A histidine, the only one in the target's sequence, sits among leucines and small residues on a largely helical binding site. The target is a ribbon-helix-helix CopG domain-containing protein from Hyphomicrobiales, possibly just one domain of it, and the binder is an 89-residue, three-helix minibinder. All structures and effects on binding described here come from prediction, not from experiment.

Target sequence: MTVDDRLEIRITGEEKAALGQRAKAEGIPVSTLMRRGIRAVLQRPGRLEAQDAGAIVALCRRVNSLAARLDTIGANSDEIRALQRDLAQAHADGRSLLER

Starting binder: MDKKEIKALLEPFIEIIILLIEAMLRTGPKAALKIKKDLKGYIKFFDIIYKNPKNKEEKKKIKELIKKIKKKLNKAEEKLEKIEKEEKK

Predicted starting complex, target first:
């Protein structure tokens, strides 16, 4: 892909500062960060931010723990309801991460 | 634990599996590989739990669901491989 065209937009000072801070934290140029945003708008799957990707890995660890509880669960109604709630919460948290 | 309670726990677990397939396409290559390994373990665990279904219709329904999940995972793996190849060029 050849980068040989230009687009100019006006943004707020807060937006410019946030973009700069984010690019610095990731160790990449601001132009690279902006091209990621353009790909997302064009409906090309983009990568999650490093913080959000870490949250997805942490979610996997939560799911591993939930699966272990499911493997050993007995007939205790309180344990069953708690596990059902925790599974629903893990799903809701994961859906929220993907929709940001 | 009765069959109604087992179903109530497995439905949200299946939804989480589908969510993680979607997440695999949106994370970096190292994290995607870890998610893929975890997903394959969950599918095997699901197979073990339903190894002895009560009747023929339940067995067929479970096999179809597992087949659909495996198909979604394979499709996501193909997309991830395409994305990784494009990024390395």
């Amino acid at each position: 892909m050849t980068v040989d065209d230009r687009l100019e937009i006006r943004i707020t000072g807060e937006e410019k500062a946030a973009l700069g801070q984010r690019a610095k934290a990731e160790g990449i140029p601001v132009s690279t960060l902006m091209r990621r945003g353009i790909r997302a708008v064009l409906q090309r799957p983009g990568r999650l931010e490093a913080q959000d990707a870490g949250a997805i890995v942490a979610l996997c660890r939560r799911v591993n723990s939930l699966a272990a509880r499911l493997d050993t669960i007995g007939a205790n109604s309180d344990e069953i309801r708690a596990l059902q709630r925790d599974l629903a919460q893990a799903h809701a948290d994961g859906r929220s991460l993907l929709e940001r | 634990m009765d069959k109604k309670e087992i179903k109530a726990l497995l439905e949200p677990f299946i939804e989480i599996i589908i969510l993680l397939i979607e997440a695999m396409l949106r994370t970096g290559p190292k994290a995607a590989l870890k998610i893929k390994k975890d997903l394959k373990g969950y599918i095997k665990f699901f197979d073990i739990i339903y190894k002895n279904p009560k009747n023929k219709e339940e067995k067929k329904k479970i096999k179809e669901l597992i087949k659909k999940i495996k198909k979604k995972l394979n499709k996501a793996e193909e997309k991830l491989e395409k994305i990784e190849k494009e990024e390395k060029k």

The binder's first helix runs from target I80 past that histidine, H91, to L98. Its second helix covers the target from I56 to D71, and its third contributes one salt bridge. Each variant edits the working design, the best binder so far.

What happens when the binder takes A8H, Y42Q and F45N?

Result: The modelled interface deteriorates severely, with no reliable bound arrangement. In the working design, binder Y42 lies against target V63 and N64 and hydrogen-bonds to N64 and the C60 backbone, while binder F45 covers target L70 and D71. Binder A8 only grazes target Q84. Losing both aromatic rings from the second helix may be costly, but the edits cannot be judged separately.

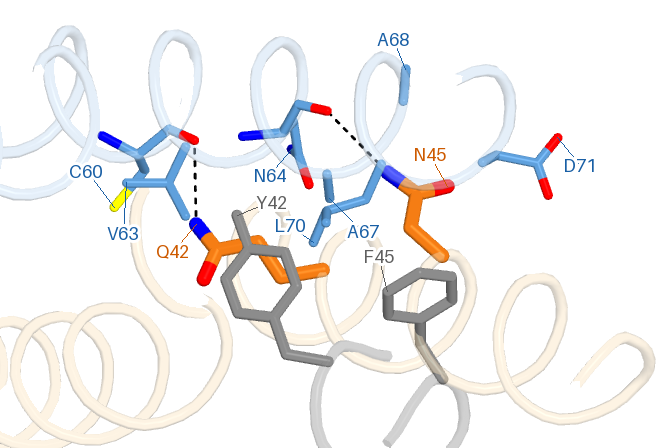
Y42Q and F45N near target C60, V63, N64, L70 and D71, with old side chains gray, new ones orange and target residues blue. In every panel, a dashed line is a polar contact in that particular model; the discussion ignores those that don't recur across predictions.

How does E86Q, which removes a charge from the third helix, compare?

Result: It is predicted to be tolerated, with essentially no change. Neither side chain holds a lasting contact with the target, although binder A8 now settles against target Q84. The working design stays as it is.

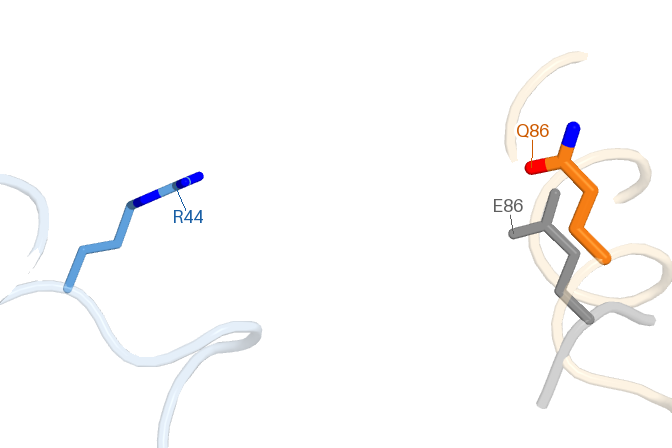
E86Q beside target R44.

What do L19I, L20D and K34F do together?

Result: This variant is expected to be a far weaker binder, and it cannot be placed confidently on the target. Binder L19 normally nestles among target H91, G94, R95 and L98, binder L20 meets target C60, and binder K34 skims target V57. Aspartate is costly to bury and isoleucine branches closer to the backbone than leucine, so either could disturb this patch.

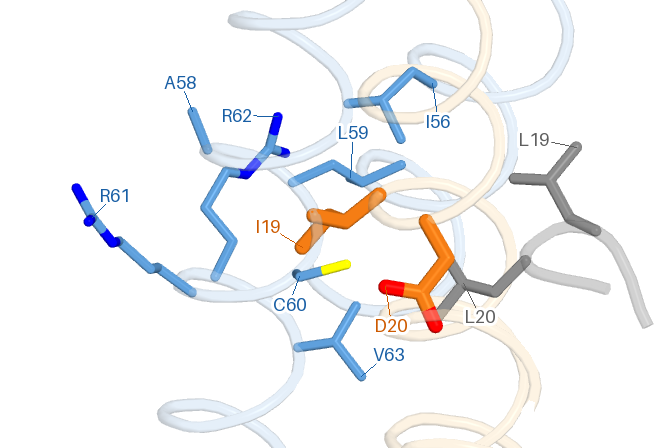
L19I and L20D, overlaid on the earlier design's pose, near target I56, L59, C60 and V63.

How does the binder fare with E15D, R26K and P29I?

Result: The set is predicted to be highly damaging, leaving no trustworthy pose. Binder E15 rests on target H91, and binder P29 brushes target R47. Binder R26 touches target L48 and L98 and hydrogen-bonds to both backbones. Aspartate and lysine keep the original charges but change reach and shape, which may matter, as may replacing the proline.

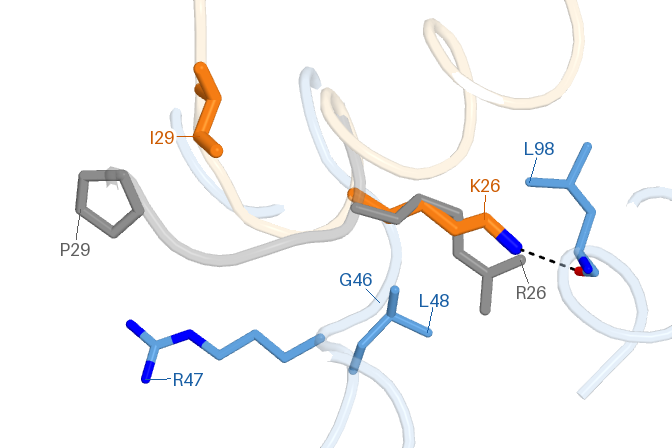
R26K and P29I near target G46, R47, L48 and L98.

What follows from L19K, E22Y and E87D?

Result: The modelled interface deteriorates sharply, and the binder's placement becomes uncertain. Lysine brings a positive charge to binder position 19, next to target R95. Tyrosine cannot reproduce the salt bridge from binder E22 to R95, and aspartate shortens the acid that pairs binder position 87 with target R47. Any of these could contribute.

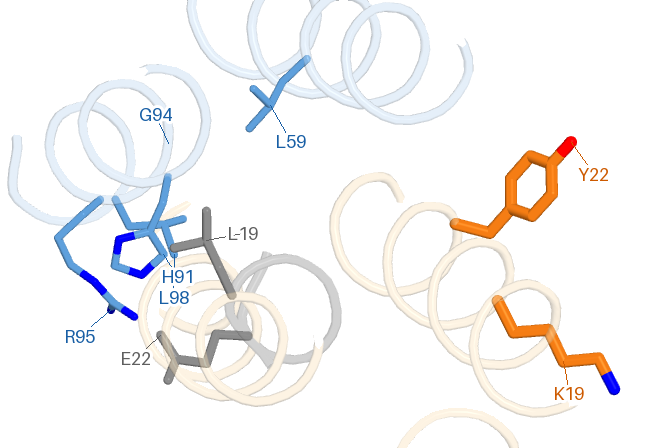
L19K and E22Y, overlaid on the earlier design's pose, near target H91, G94, R95 and L98.

What about P29Y alone, at the start of the second helix?

Result: A much weaker binder is expected, with no dependable pose. The proline's faint contact with target R47 hardly explains so large a loss. Proline often suits the beginning of a helix, so it may help set the binder's shape, or the tyrosine may simply not fit.

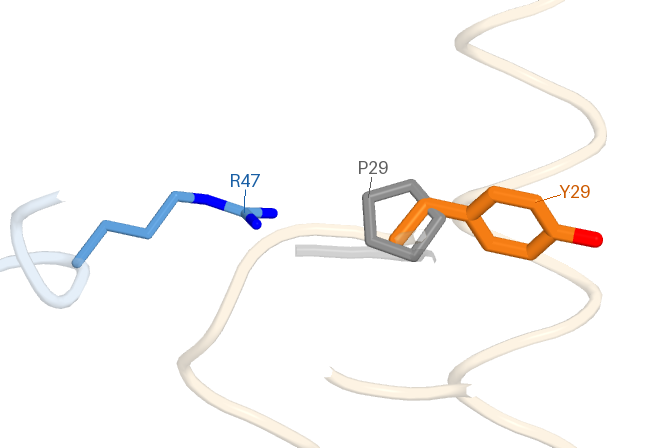
P29Y beside target R47.

How does E15T play out in the first helix?

Result: The edit is predicted to be damaging. Threonine still touches target H91, as glutamate does, and binder F13 gains contact with target L87, but binder K34 moves near the like-charged target R61. That repulsion, or threonine's shorter reach and poorer fit to a helix, could account for the decline.

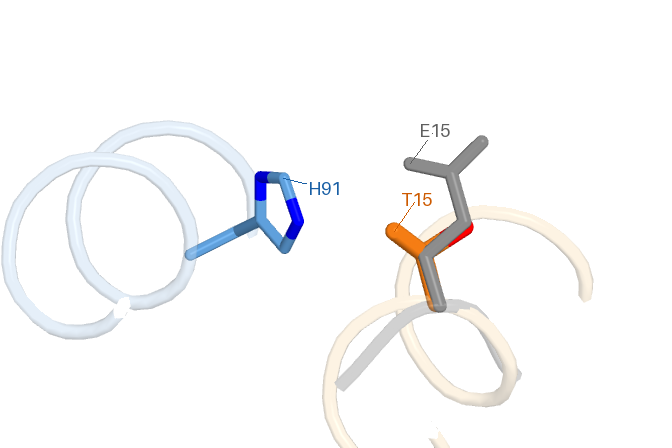
E15T beside target H91.

What is the effect of E15D, L19Y and E87K?

Result: The modelled interface deteriorates greatly, and no convincing complex emerges. The edits shorten the acid lying on target H91, put a large ring into the leucine's niche by target G94, and turn the partner of target R47 positive. Crowding and repulsion are both plausible causes.

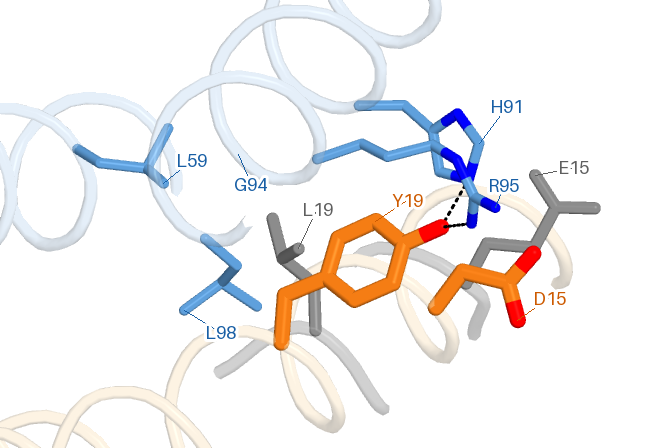
L19Y and E15D near target H91, G94, R95 and L98.

What does L25P do near the end of the first helix?

Result: It is predicted to be advantageous, and the variant becomes the working design. Neither residue keeps contact with the target. Elsewhere, binder E5 gains a hydrogen bond to target S77, and binder R26 stops leaning on target L98. The effect looks indirect: proline may shape the turn that presents R26.

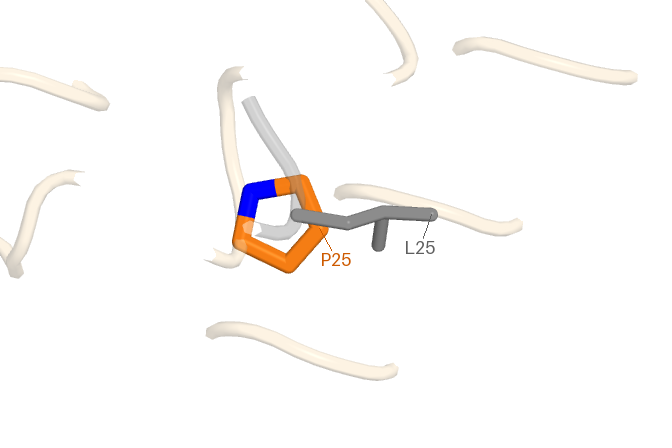
L25P, with no target residue close enough to draw.

Where do L20V, E22N and Y42D leave the binder?

Result: It is expected to be a weaker binder. Valine only skims target I56, L59 and C60, asparagine loses the salt bridge to target R95, and aspartate gives up the tyrosine's hydrogen bonds while scarcely reaching target V63 and N64. Binder E5 and L9 also let go of target I80. New contacts with target V57 and A90 apparently cannot offset three shorter side chains.

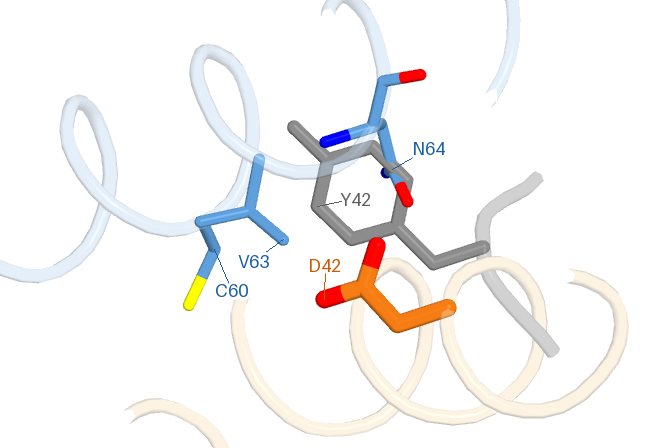
Y42D near target C60, V63 and N64.

What comes of E5M, I6K and K88M?

Result: The modelled interface improves, and all three edits are carried forward. Methionine gives up the hydrogen bond to target S77 but stays on target I80, a natural partner for a nonpolar side chain. Binder positions 6 and 88 remain off the interface. Binder I35 gains target V57, while binder M1 leaves target I80. No single edit can be credited.

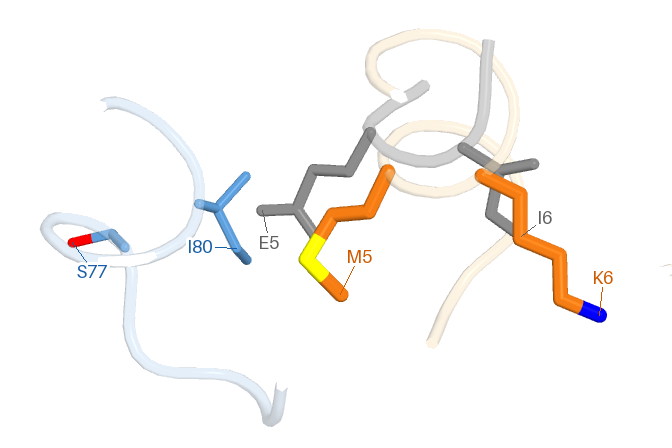
E5M and I6K near target S77 and I80.

How do A23F, P29E and I66F work in combination?

Result: They are predicted to be very damaging, and the bound position is left in doubt. Binder A23 fits against target I56 and L98, where a phenyl ring may have too little room. The proline near target R47 also goes, and binder position 66, away from the interface, could affect the fold.

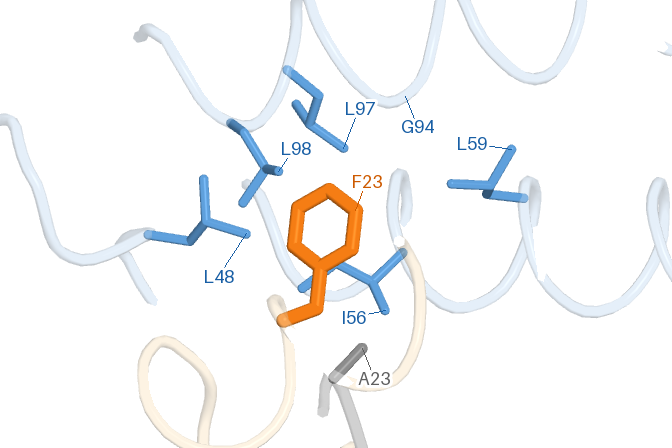
A23F among target L48, I56, L59 and L98.

What changes with F45Q, K63Q and K70H?

Result: This variant is expected to be a stronger binder and becomes the working design. Where phenylalanine lies on target A67, L70 and D71, glutamine hydrogen-bonds to D71 and the A67 backbone, which suggests that this edge welcomes a polar group. Binder Y42 adds contact with target A67 and a bond to the N64 backbone, and binder A8 bonds through its backbone to target Q84. Binder I35 loses target I56 and V57, and binder D38 loses target C60. The two third-helix edits make no lasting target contact, yet may share in the gain.

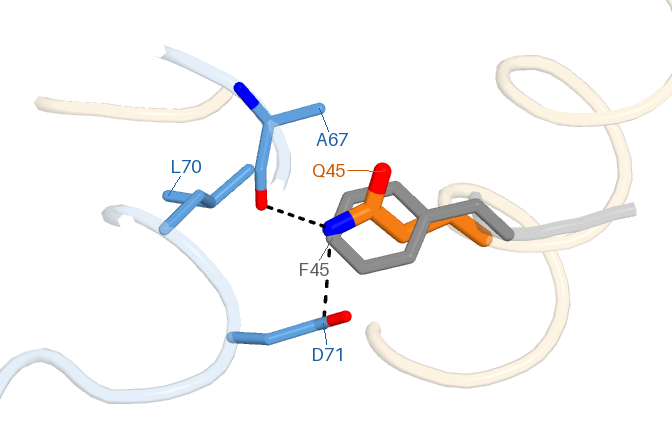
F45Q near target A67, L70 and D71.

What do A8H, P29E and D38Y bring?

Result: The modelled interface deteriorates. Binder Y38 covers target C60, R61 and N64, much more than the aspartate reaches, but binder Y42 loses both hydrogen bonds to N64 and its contact with target A67. The two tyrosines may compete for space. Binder H8 also loses the backbone bond to target Q84, and binder E29 forms no lasting pair with target R47.

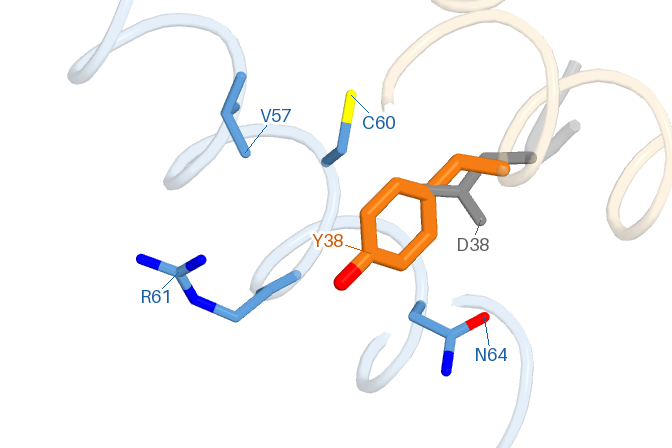
D38Y near target V57, C60, R61 and N64.

How does the binder respond to L73A in its third helix?

Result: The edit is predicted to be severely damaging. Neither side chain holds on to the target, and the contacts change too little to explain it: binder M1 gains target I73, while binder Y42 loses target A67. The leucine may brace the binder's own helices.

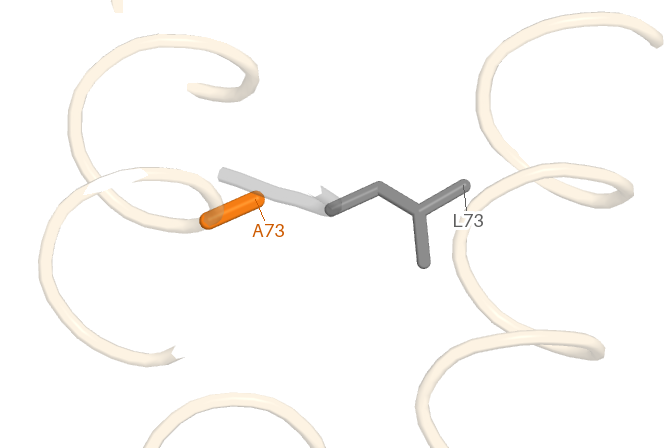
L73A, with no target residue close enough to draw.

What happens with R26F?

Result: A far weaker binder is expected. Phenylalanine keeps the contact and backbone pairing with target L48, but loses the arginine's contact with target P45 and its hydrogen bonds to the G46 and L98 backbones. A ring with no donor groups cannot supply those bonds, a likely reason for the loss. Binder L20 also leaves target C60, and binder Q45 loses its bond to target D71, although binder D38 gains C60 and N64.

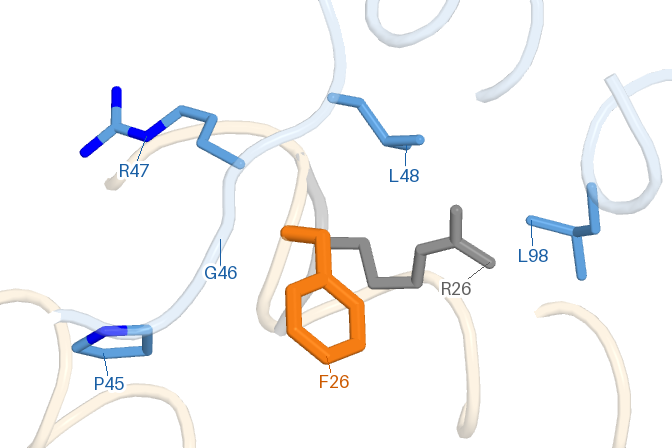
R26F near target P45, G46, R47, L48 and L98.

The best design overall carries E5M, I6K, L25P, F45Q, K63Q, K70H and K88M. It has a confidently modelled interface and is predicted to be a much stronger binder than the starting design.

Final binder: MDKKMKKALLEPFIEIIILLIEAMPRTGPKAALKIKKDLKGYIKQFDIIYKNPKNKEEKKKIQELIKKIHKKLNKAEEKLEKIEKEEMK

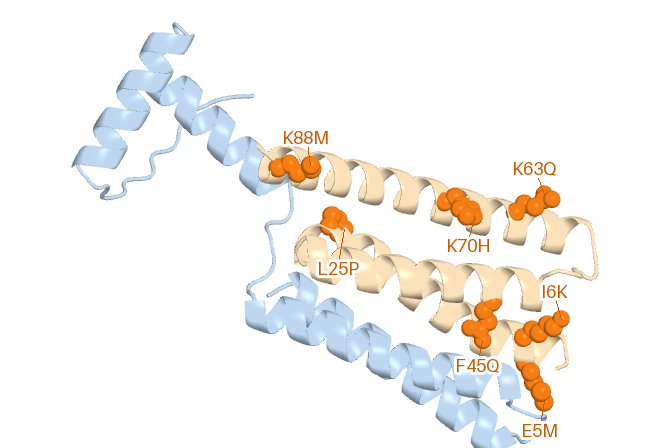
The final complex, with the target pale blue, the binder pale orange and the side chains that differ from the start as orange spheres.

For this target, the predictions favor a nonpolar stripe along the binder's first helix: M5 and L9 at target I80, P12 and I16 at target L87, L19 between target H91 and L98, L20 at target C60, and a small A23 against target I56. Around it they favor polar side chains with enough reach: E15 on target H91, E22 paired with target R95, and R26 bonding to the target backbone at G46 and L98. On the second helix, the preferred design places Y42 across target V63 and N64, and Q45 at target A67 and D71.

The clearest warnings come from single edits: threonine at binder position 15, phenylalanine at 26, tyrosine at 29 and alanine at 73. Combined edits suggest, less firmly, avoiding charges at binder positions 19 and 20, bulk at 19, 23 and 38, and shorter side chains at 22 and 42. The predictions also favor keeping binder P25 and L73, which make no lasting contact with the target but may hold the interface residues in place.